Scientist: The surface the binder covers is a mixed one: strands and loops offer greasy patches, several aromatic rings, a proline-rich loop and a scatter of acidic side chains. The target is the intracellular proteinase inhibitor BsuPI domain-containing protein from Paenibacillus, and the binder is a 63-residue minibinder that touches it with two helices.

Target sequence: MVTTFLSTEQHKDYVTLQFGIHNVAGEDLVISYSSQPYDFIVTDEVGKEVYRWSLNKLFTAEVVERTLNNDEKMSYEERWSFQDHEDKQVPRGKYKIEVIFLIHLPELIEPQSPQYLSISSEVSTNIDK

Starting binder sequence: NRRPMTPAERTRAEIYMDSASVLIAVFERRLKRSKDGGERERLRRKIDSLQKFMMEIDREMRQ

Modelled complex:
């Protein structure tokens, strides 16, 4: 079994996202992923996307295959500056941050329907201040 | 099956589709170059697994 984690730390001008996956299966796992092992999306209260981390980034077609040992974590850190893709401050309000992991786990997960490896957190902005 | 996808759910599905397509393309290229039977079989299983995953996502998106 692989679990996900996401924590947020809000600062004056940005929120720090610390997130990853944790192998708790009791055995080592062979995993595969590209130069983009995750993405994150910020949506407003009506579900409209205001930010997508990958949108203006370039990724290679390189693929990594590695062993994720039992109890090993793969973790990452990113920031969201409370801005949309045009570097404009988003309106004051509540936002949902969803981290989406793009890591293939064929030996453990053979679902009848897609099983997304993702996790969400909510943040509130007070841009007026 | 029971409800249409929300825009957010569709976006997530599309991101996964794009990622799976990248992995499949790389594994197919490696399969064409590989002469080792064991490696070839392992690559075929990975491609098959990813294709099934994409088919299930596509089924969800058509609701």
């Amino acid at each position: 079994m692989v679990t996900t984690f996401l924590s947020t730390e809000q600062h004056k001008d940005y929120v720090t996202l610390q997130f990853g996956i944790h192998n708790v299966a009791g055995e080592d796992l062979v995993i595969s992923y590209s130069s983009q092992p995750y993405d994150f999306i910020v949506t407003d209260e009506v579900g409209k996307e205001v930010y997508r981390w990958s949108l203006n980034k370039l990724f290679t077609a390189e693929v990594v295959e590695r062993t994720l040992n039992n109890d090993e974590k793969m973790s990452y850190e990113e920031r969201w500056s409370f801005q949309d893709h045009e570097d404009k401050q988003v309106p004051r309000g509540k936002y949902k941050i969803e981290v989406i992991f793009l890591i293939h786990l064929p030996e453990l997960i053979e679902p009848q329907s897609p099983q997304y490896l993702s996790i969400s957190s909510e943040v509130s902005t007070n841009i007026d201040k | 099956n029971r409800r249409p996808m929300t825009p957010a759910e569709r976006t997530r599905a599309e991101i996964y589709m794009d990622s799976a397509s990248v992995l499949i393309a790389v594994f197919e290229r490696r399969l064409k170059r590989s002469k080792d039977g064991g490696e070839r079989e392992r690559l075929r299983r990975k491609i098959d697994s990813l294709q099934k995953f994409m088919m299930e996502i596509d089924r969800e998106m058509r609701q």

What holds the starting design in place?

Colleague: First, a caution: the structures and outcomes we discuss are all computed, and none has been measured. In the model, binder helix 1 does most of the work. I15 and Y16 cover target I100 and L102, L23 and V26 cover V63, and R12 forms a salt bridge with E98. On helix 2, K46 pairs with target E65, L50 rests against H104, and F53, E56, I57 and E60 line P114.

Scientist: Take S19V/E56D. S19 sits on helix 1 against target L102, and E56 on helix 2 against P114. What happens?

Colleague: The variant scores below the starting design, which stays the running best. V19 now rests against P114 and Y116 instead of L102, D56 has no steady contact, and the binder sits differently. Aspartate is shorter than glutamate, which may be why it loses P114, but the two mutations can't be separated.

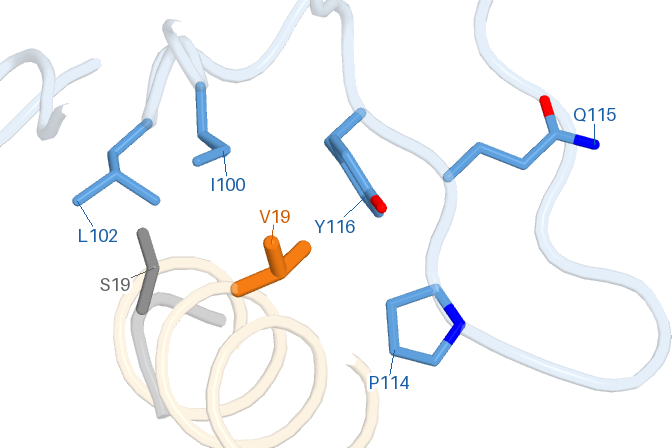
Close-up of S19V near target L102, P114 and Y116, with the old side chain gray, the new one orange and the target's residues blue. These views use one predicted model apiece and draw its polar contacts as dashes; the discussion ignores those that don't recur across predictions.

Scientist: Next is R12Q/A13R/Y16W/S49K. R12 bridges to E98, and Y16 lies on I100, F101, L102 and Y116 while hydrogen-bonding to the backbone of F101 and L117. A13 and S49 sit at the edge.

Colleague: It underperforms the running best by a wide margin in silico. The model finds no placement it trusts, so there are no new contacts to read. One plausible factor is that glutamine, being neutral, can't keep the salt bridge to E98. With four mutations at once, that remains a guess.

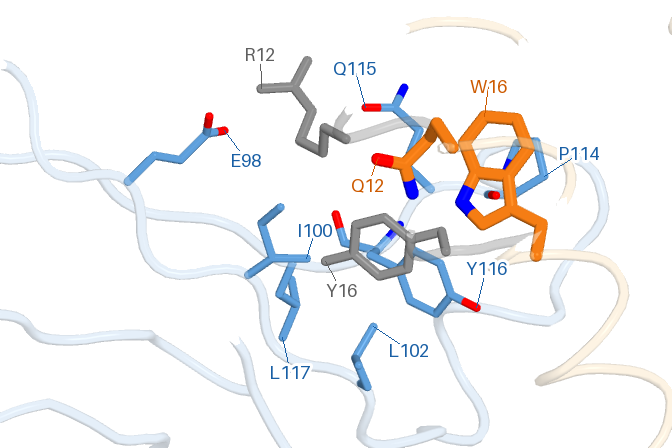
Close-up of Y16W and R12Q near target E98, I100, L102, Y116 and L117.

Scientist: And L50Q/E60F, both on helix 2? L50 touches H104, while E60 touches P114 and hydrogen-bonds to Y116.

Colleague: Far below the running best again, and again without a reliable placement. Q50 puts a polar group where a greasy one was, and F60 can't make the hydrogen bond that E60 makes to Y116. Either loss could contribute; the prediction doesn't say which matters more.

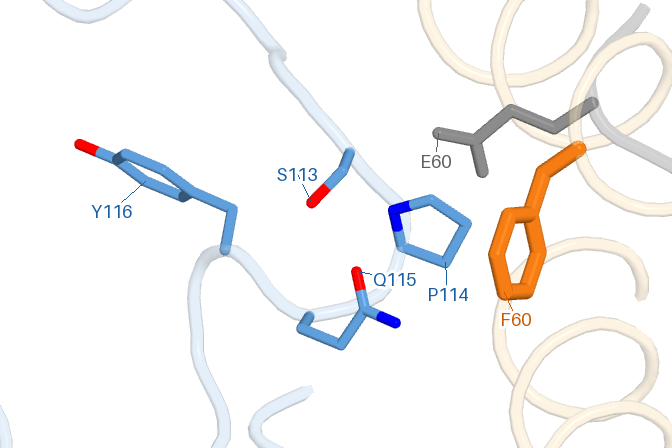
Close-up of E60F near target S113, P114, Q115 and Y116.

Scientist: R12K/A13K/Y16D/I57L keeps a positive charge at 12 but puts an acid at 16. I57 starts against P114.

Colleague: This one also scores far below the running best, with no dependable pose. D16 is small and charged, so it is a poor substitute for a broad ring over I100 and L102, and that is my best inference. K12 could in principle still pair with E98, but the model gives no contacts to check.

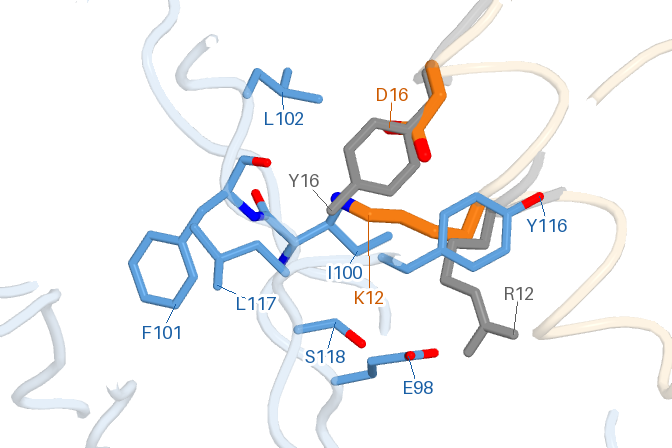
Close-up of Y16D and R12K near target E98, I100, L102 and Y116, with the variant laid onto the earlier design's pose.

Scientist: What about T11F/I15M? T11 only grazes I41, E49 and R52, and I15 lies on I100 and L102.

Colleague: The variant scores below the running best, although it gains contacts. F11 covers D39, F40, I41, R52 and I100, M15 keeps I100 and L102 and adds D39, and V22 picks up A61. The contacts don't explain the drop. They do show that more buried surface isn't automatically a better prediction.

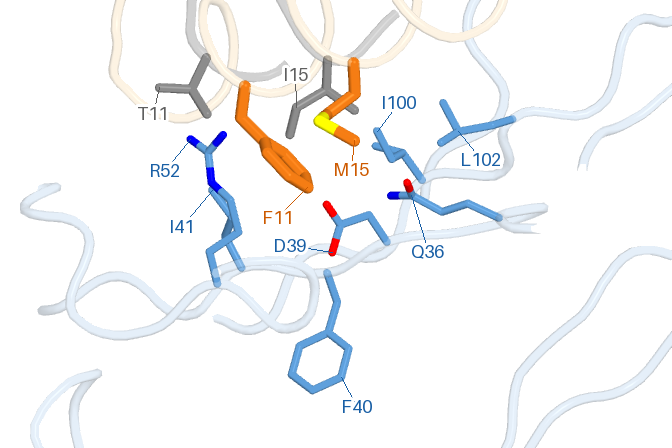
Close-up of I15M and T11F near target D39, F40, I41, R52, I100 and L102.

Scientist: Y16F/S49N makes a smaller change at 16, removing only the hydroxyl. S49 sits near H104 and E110.

Colleague: It underperforms the running best in silico. F16 touches only Y116, and the contacts with I100, F101 and L102 go, as do the hydrogen bonds to the backbone of F101 and L117. Phenylalanine has no hydroxyl to make those bonds, which probably hurts. E60 also loses its bond to Y116, and N49 does little, just grazing E107.

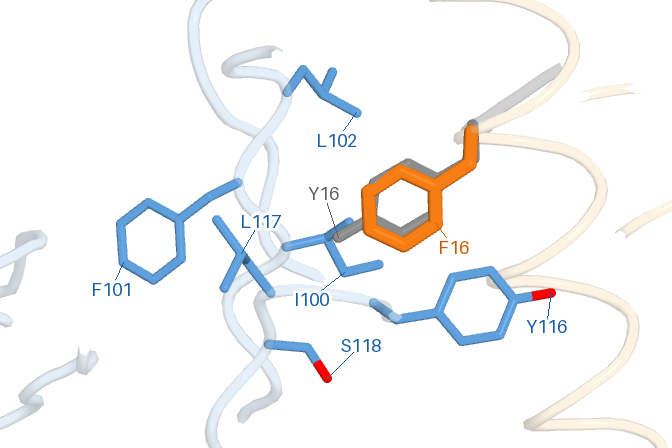
Close-up of Y16F near target I100, F101, L102, Y116 and L117.

Scientist: I15H/Y16K/V26A/K46I changes three helix 1 positions and one on helix 2. V26 starts against A61 and V63, and K46 is paired with E65.

Colleague: It comes out level with the running best, so the starting design stays. The pose shifts and contacts are traded. H15 hydrogen-bonds to D39 and touches F40, I41 and R52; K16 bridges to E98 and lies along I100; I46 meets S32 and H104. Against that, A26 only grazes A61, L23 loses Y33 and V63, and R12 ends up near the like-charged K96. The gains and losses may simply offset each other.

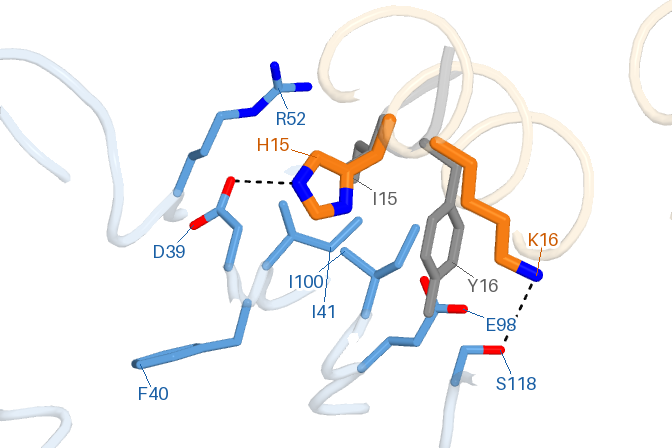
Close-up of I15H and Y16K near target D39, I41, R52, E98 and I100, with the old binder laid onto the new pose.

Scientist: R12Y/S49W puts an aromatic at each position. How does it do?

Colleague: Far below the running best. Yet Y12 touches I41, E98 and I100 and hydrogen-bonds to E98, while W49 rests against I109 and P111 and bonds to the backbone of I109. Tyrosine is neutral, so the salt bridge to E98 is gone, and that may count against it. The contacts alone don't account for so large a fall.

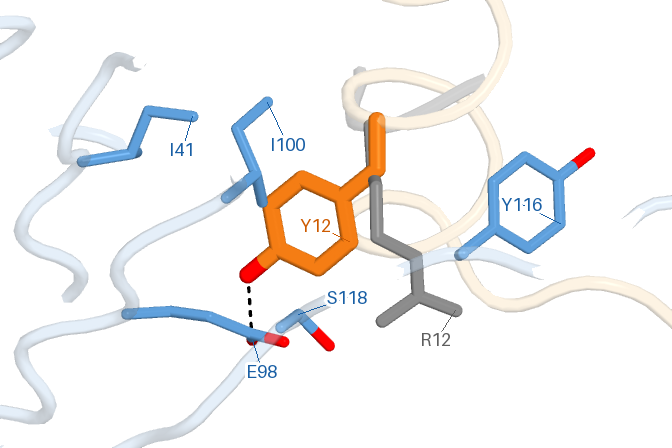
Close-up of R12Y near target I41, E98, I100 and Y116.

Scientist: R42H/F53K is on helix 2. R42 has no steady contact, and F53 lies against P114.

Colleague: No real difference from the running best, which is kept. H42 gains a hydrogen bond to E65, K46 gains one to S32, and K53 moves from P114 to H104. Meanwhile Y16 loses I100 and its bonds to the backbone of F101 and L117. New polar contacts seem to pay for lost ones, though that is only an inference.

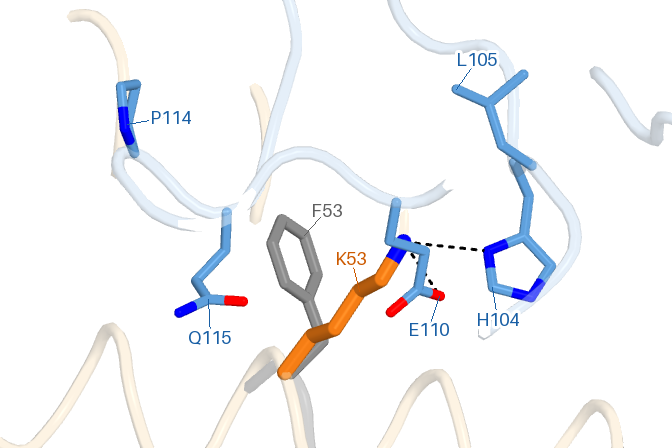
Close-up of F53K near target H104, E110, P114 and Q115.

Scientist: I15V/V26T trims one greasy side chain and makes another more polar.

Colleague: The variant scores below the running best. V15 keeps L102 but loses I100, and T26 keeps V63 but loses A61. Valine is smaller than isoleucine and threonine more polar than valine, so a thinner greasy contact is a reasonable explanation.

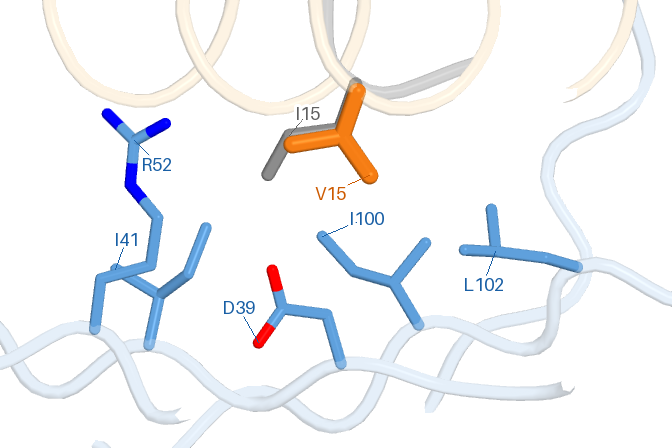
Close-up of I15V near target D39, I41, R52, I100 and L102.

Scientist: L23I/R30E/R42F/K46W affects both helices. R30 hydrogen-bonds to the backbone of V63, and K46 bridges to E65.

Colleague: It falls far below the running best, and the model can't place it reliably. The mutations remove two positive charges near the acidic E65 and add a negative one, which probably works against binding in the model. No single mutation can be blamed.

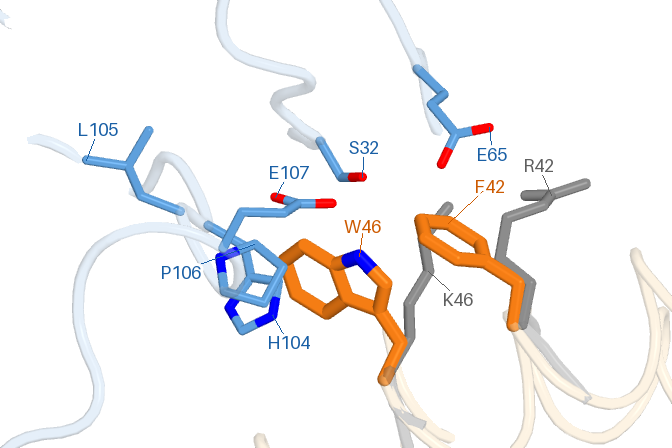
Close-up of K46W and R42F near target S32, E65, H104 and E107, with the variant laid onto the earlier design's pose.

Scientist: Now T11R/L23F/S49G/L50Y. L23 touches Y33 and V63, and L50 touches H104.

Colleague: This variant outperforms the running best in silico and replaces it, so all four mutations carry forward. R11 forms a salt bridge with E49, hydrogen-bonds to the backbone of G47 and lies on I41. F23 spreads over S32, Y33, S34, V63 and H104. Y50 covers H104 and I109, while G49 only grazes I109. Larger rings over a greasy, aromatic patch and a new charge pair fit the gain, but the four are untested apart.

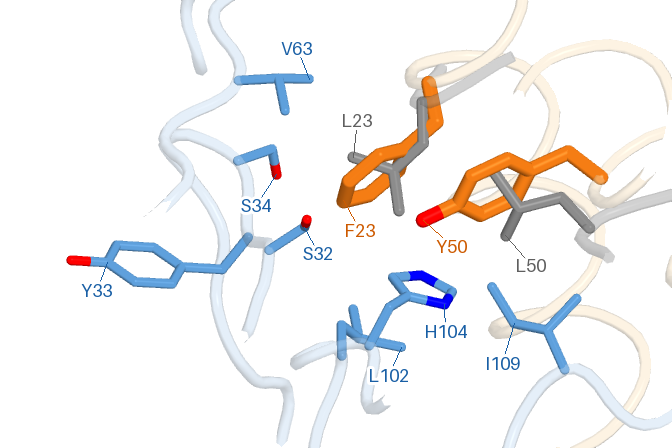
Close-up of L23F and L50Y near target S32, Y33, V63, H104 and I109.

Scientist: On that new design, Y16E/F23R/F27H/R29M. F27 sits against V63, and R29 grazes A61.

Colleague: Far below the running best, with the binder in a different pose. E16 merely grazes P114 and Y116, losing I100 and L102. R23 gives up the S32, Y33 and V63 patch for H104, P114 and the backbone of Q115. H27 loses V63, though M29 reaches it. Charged side chains replacing two aromatic ones is the likely problem.

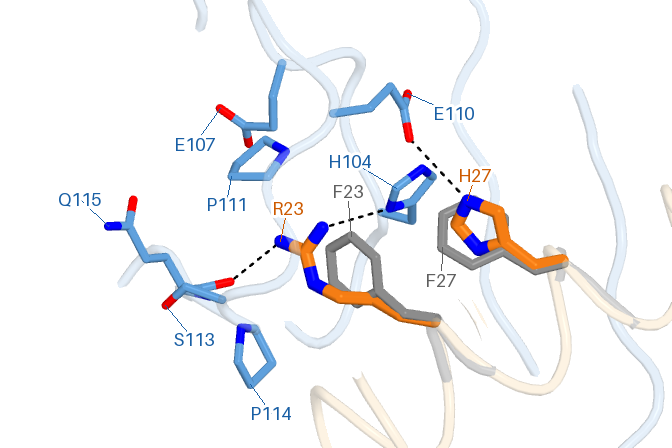
Close-up of F23R and F27H near target H104, E110, P114 and Q115, with the old binder laid onto the new pose.

Scientist: Y16K/S19D puts a base and an acid on helix 1. What does the prediction say?

Colleague: It scores above the running best, so both mutations are kept. K16 still lies on I100 and Y116, and its backbone hydrogen-bonds to Y116. D19 touches L102 and Y116 and hydrogen-bonds to H104 and Y116. The pose shifts: I15 gains D39 and R11 gains R52, while R12 loses I100. An acid beside two polar partners is a plausible source of the gain, but the pair was tested together.

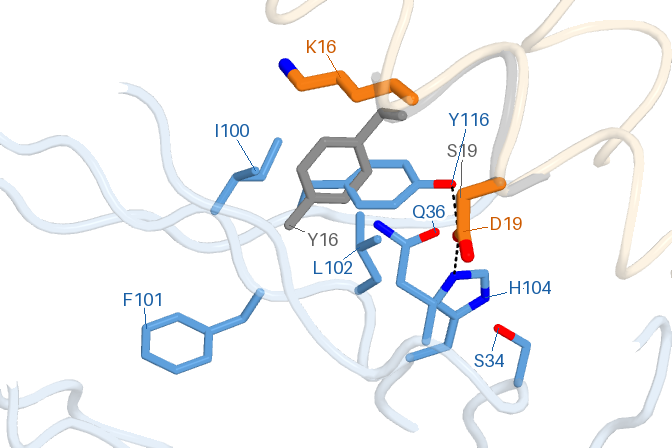
Close-up of Y16K and S19D near target I100, L102, H104 and Y116.

Scientist: F23P/V26I/R45I/F53W follows. R45 bridges to E110, and F53 rests against S113, P114 and Y116.

Colleague: It underperforms the running best heavily in silico. P23 keeps only H104, losing S32, Y33 and V63. I45 can't hold the salt bridge to E110, and W53 loses Y116. I26 trades E62 for S32. R29 and R30 also lose their bonds to the backbone of A61 and V63. Proline commonly disrupts helices, which may add to the damage.

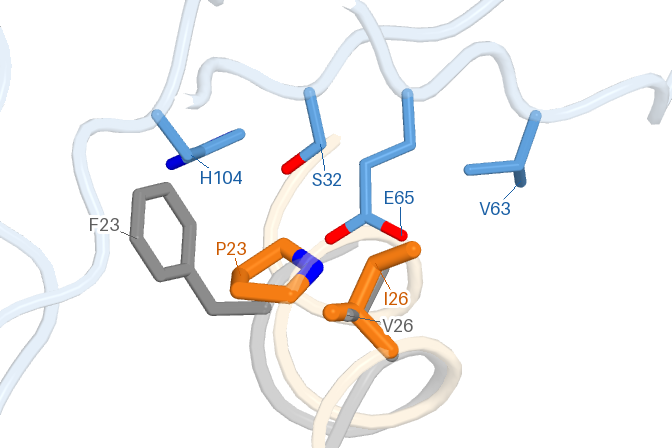
Close-up of F23P and V26I near target S32, V63, E65 and H104, with the old binder laid onto the new pose.

Scientist: A8Y/D19I/R45L/G49T? A8 has no steady contact, and G49 grazes the loop at P111, Q112 and S113.

Colleague: Far below the running best, in a different pose. I19 touches P114 and Y116 but can't hydrogen-bond to H104 or Y116 through its side chain. L45 loses the salt bridge to E110, T49 settles on Q112, and Y8 still touches nothing steadily. Swapping charged groups for greasy ones at 19 and 45 is the likeliest cause.

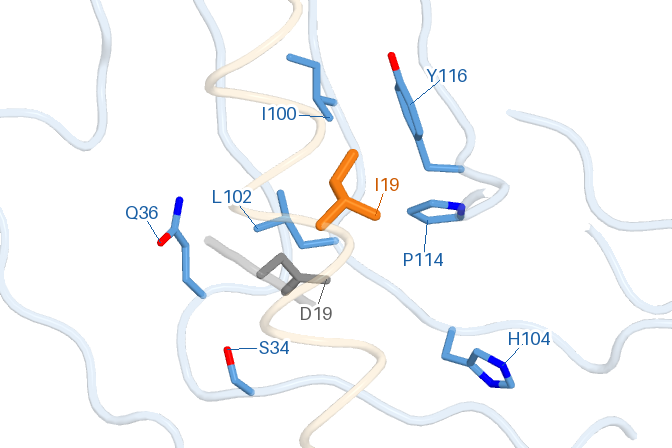
Close-up of D19I near target L102, H104, P114 and Y116.

Scientist: F23M/R30E is a shorter list. R30 now also bridges to E65.

Colleague: The score drops far below the running best. M23 keeps H104 but loses S32, Y33 and V63, and E30 has no steady contact. A glutamate near E65 would face a like charge, so the loss there makes sense. K16 also loses I100.

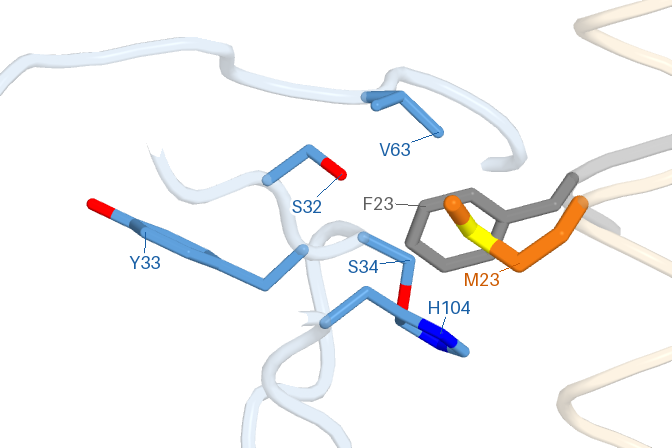
Close-up of F23M near target S32, Y33, V63 and H104.

Scientist: I15L/K46R/G49F/Y50E. In the running best, I15 covers D39, R52, I100 and L102, and Y50 hydrogen-bonds to H104 and covers the loop from Q112 to P114.

Colleague: Another large drop against the running best. L15 keeps D39 and I100 only, and E50 just grazes H104 and P114. R46 does gain a salt bridge to E65 and a bond to S32, and F49 covers Q112, S113 and P114, yet neither rescues the score. Losing the ring at 50 is a likely contributor.

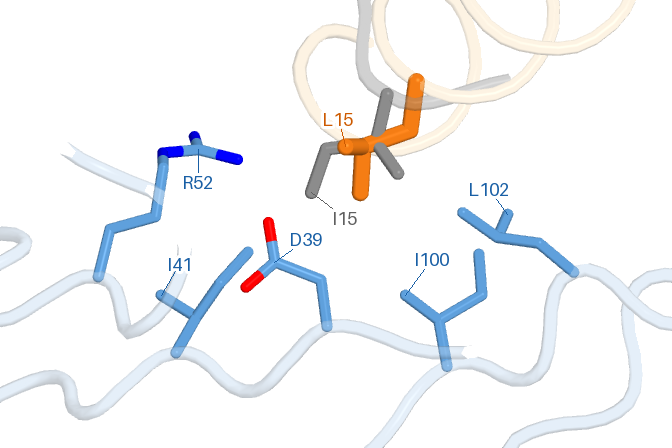
Close-up of I15L near target D39, R52, I100 and L102.

Scientist: D19E/F23N keeps the acid at 19 but makes 23 polar.

Colleague: It scores far below the running best, and the pose changes. E19 rests on H104 without the hydrogen bonds D19 makes, and N23 bonds to S32 and touches P106, leaving Y33 and V63. A small polar side chain is a poor match for that greasy patch, so N23 probably contributes. The longer acid may too.

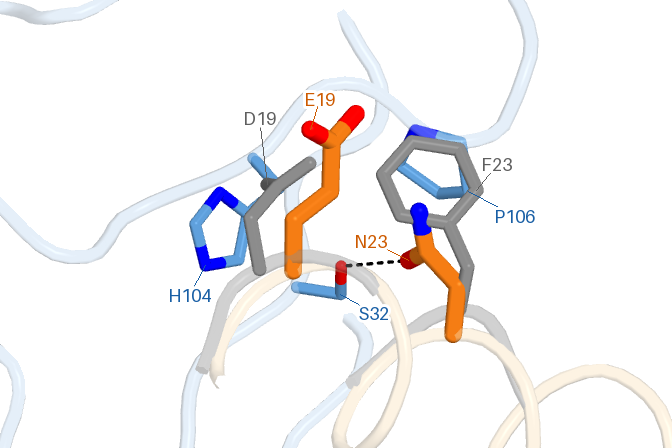
Close-up of F23N and D19E near target S32, H104 and P106, with the old binder laid onto the new pose.

Scientist: That was the last trial. Which design finishes on top?

Colleague: The one carrying T11R/Y16K/S19D/L23F/S49G/L50Y, predicted far above the starting design.

Best design sequence: NRRPMTPAERRRAEIKMDDASVFIAVFERRLKRSKDGGERERLRRKIDGYQKFMMEIDREMRQ

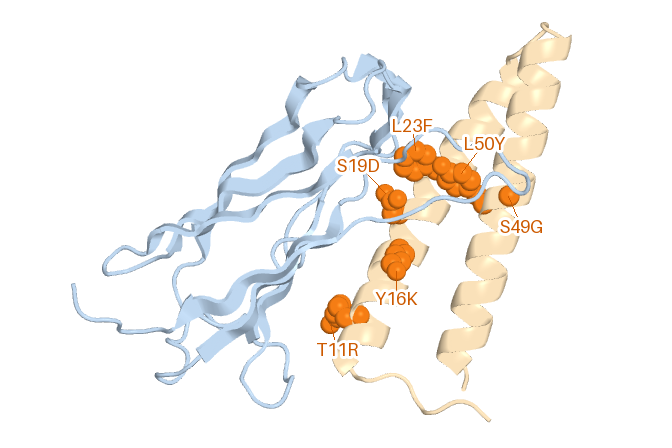
The whole final complex, with the target pale blue, the binder pale orange and the side chains that differ from the start shown as orange spheres.

Scientist: So what does this target want from a binder?

Colleague: Every variant combines mutations, so these are leanings in the predictions, not isolated effects. They favor an aromatic ring at 23, over S32, Y33, V63 and H104: phenylalanine arrives with a gain, while arginine, proline, methionine and asparagine all come with large losses. Position 50 looks similar, with tyrosine favored near H104 and the P114 loop, and glutamine or glutamate in variants that fall far.

Position 15 seems to want isoleucine against I100 and L102. Methionine, valine and leucine all come with lower scores, though histidine breaks even in one combination. At 16, lysine appears in one level variant and one better one, whereas the acids and tryptophan sit in large losses and phenylalanine in a smaller one. Aspartate at 19 suits H104 and Y116, and glutamate isn't an equivalent there.

Charge matters around the rim. The predictions favor arginine at 11 facing E49, at 12 facing E98, at 30 facing E65 and at 45 facing E110. Avoid glutamate at 30, and be wary of greasy replacements at 45. Glycine at 49 is acceptable, while bulkier choices there have only appeared in losing combinations. Above all, don't just count contacts: several variants gain them and still score lower.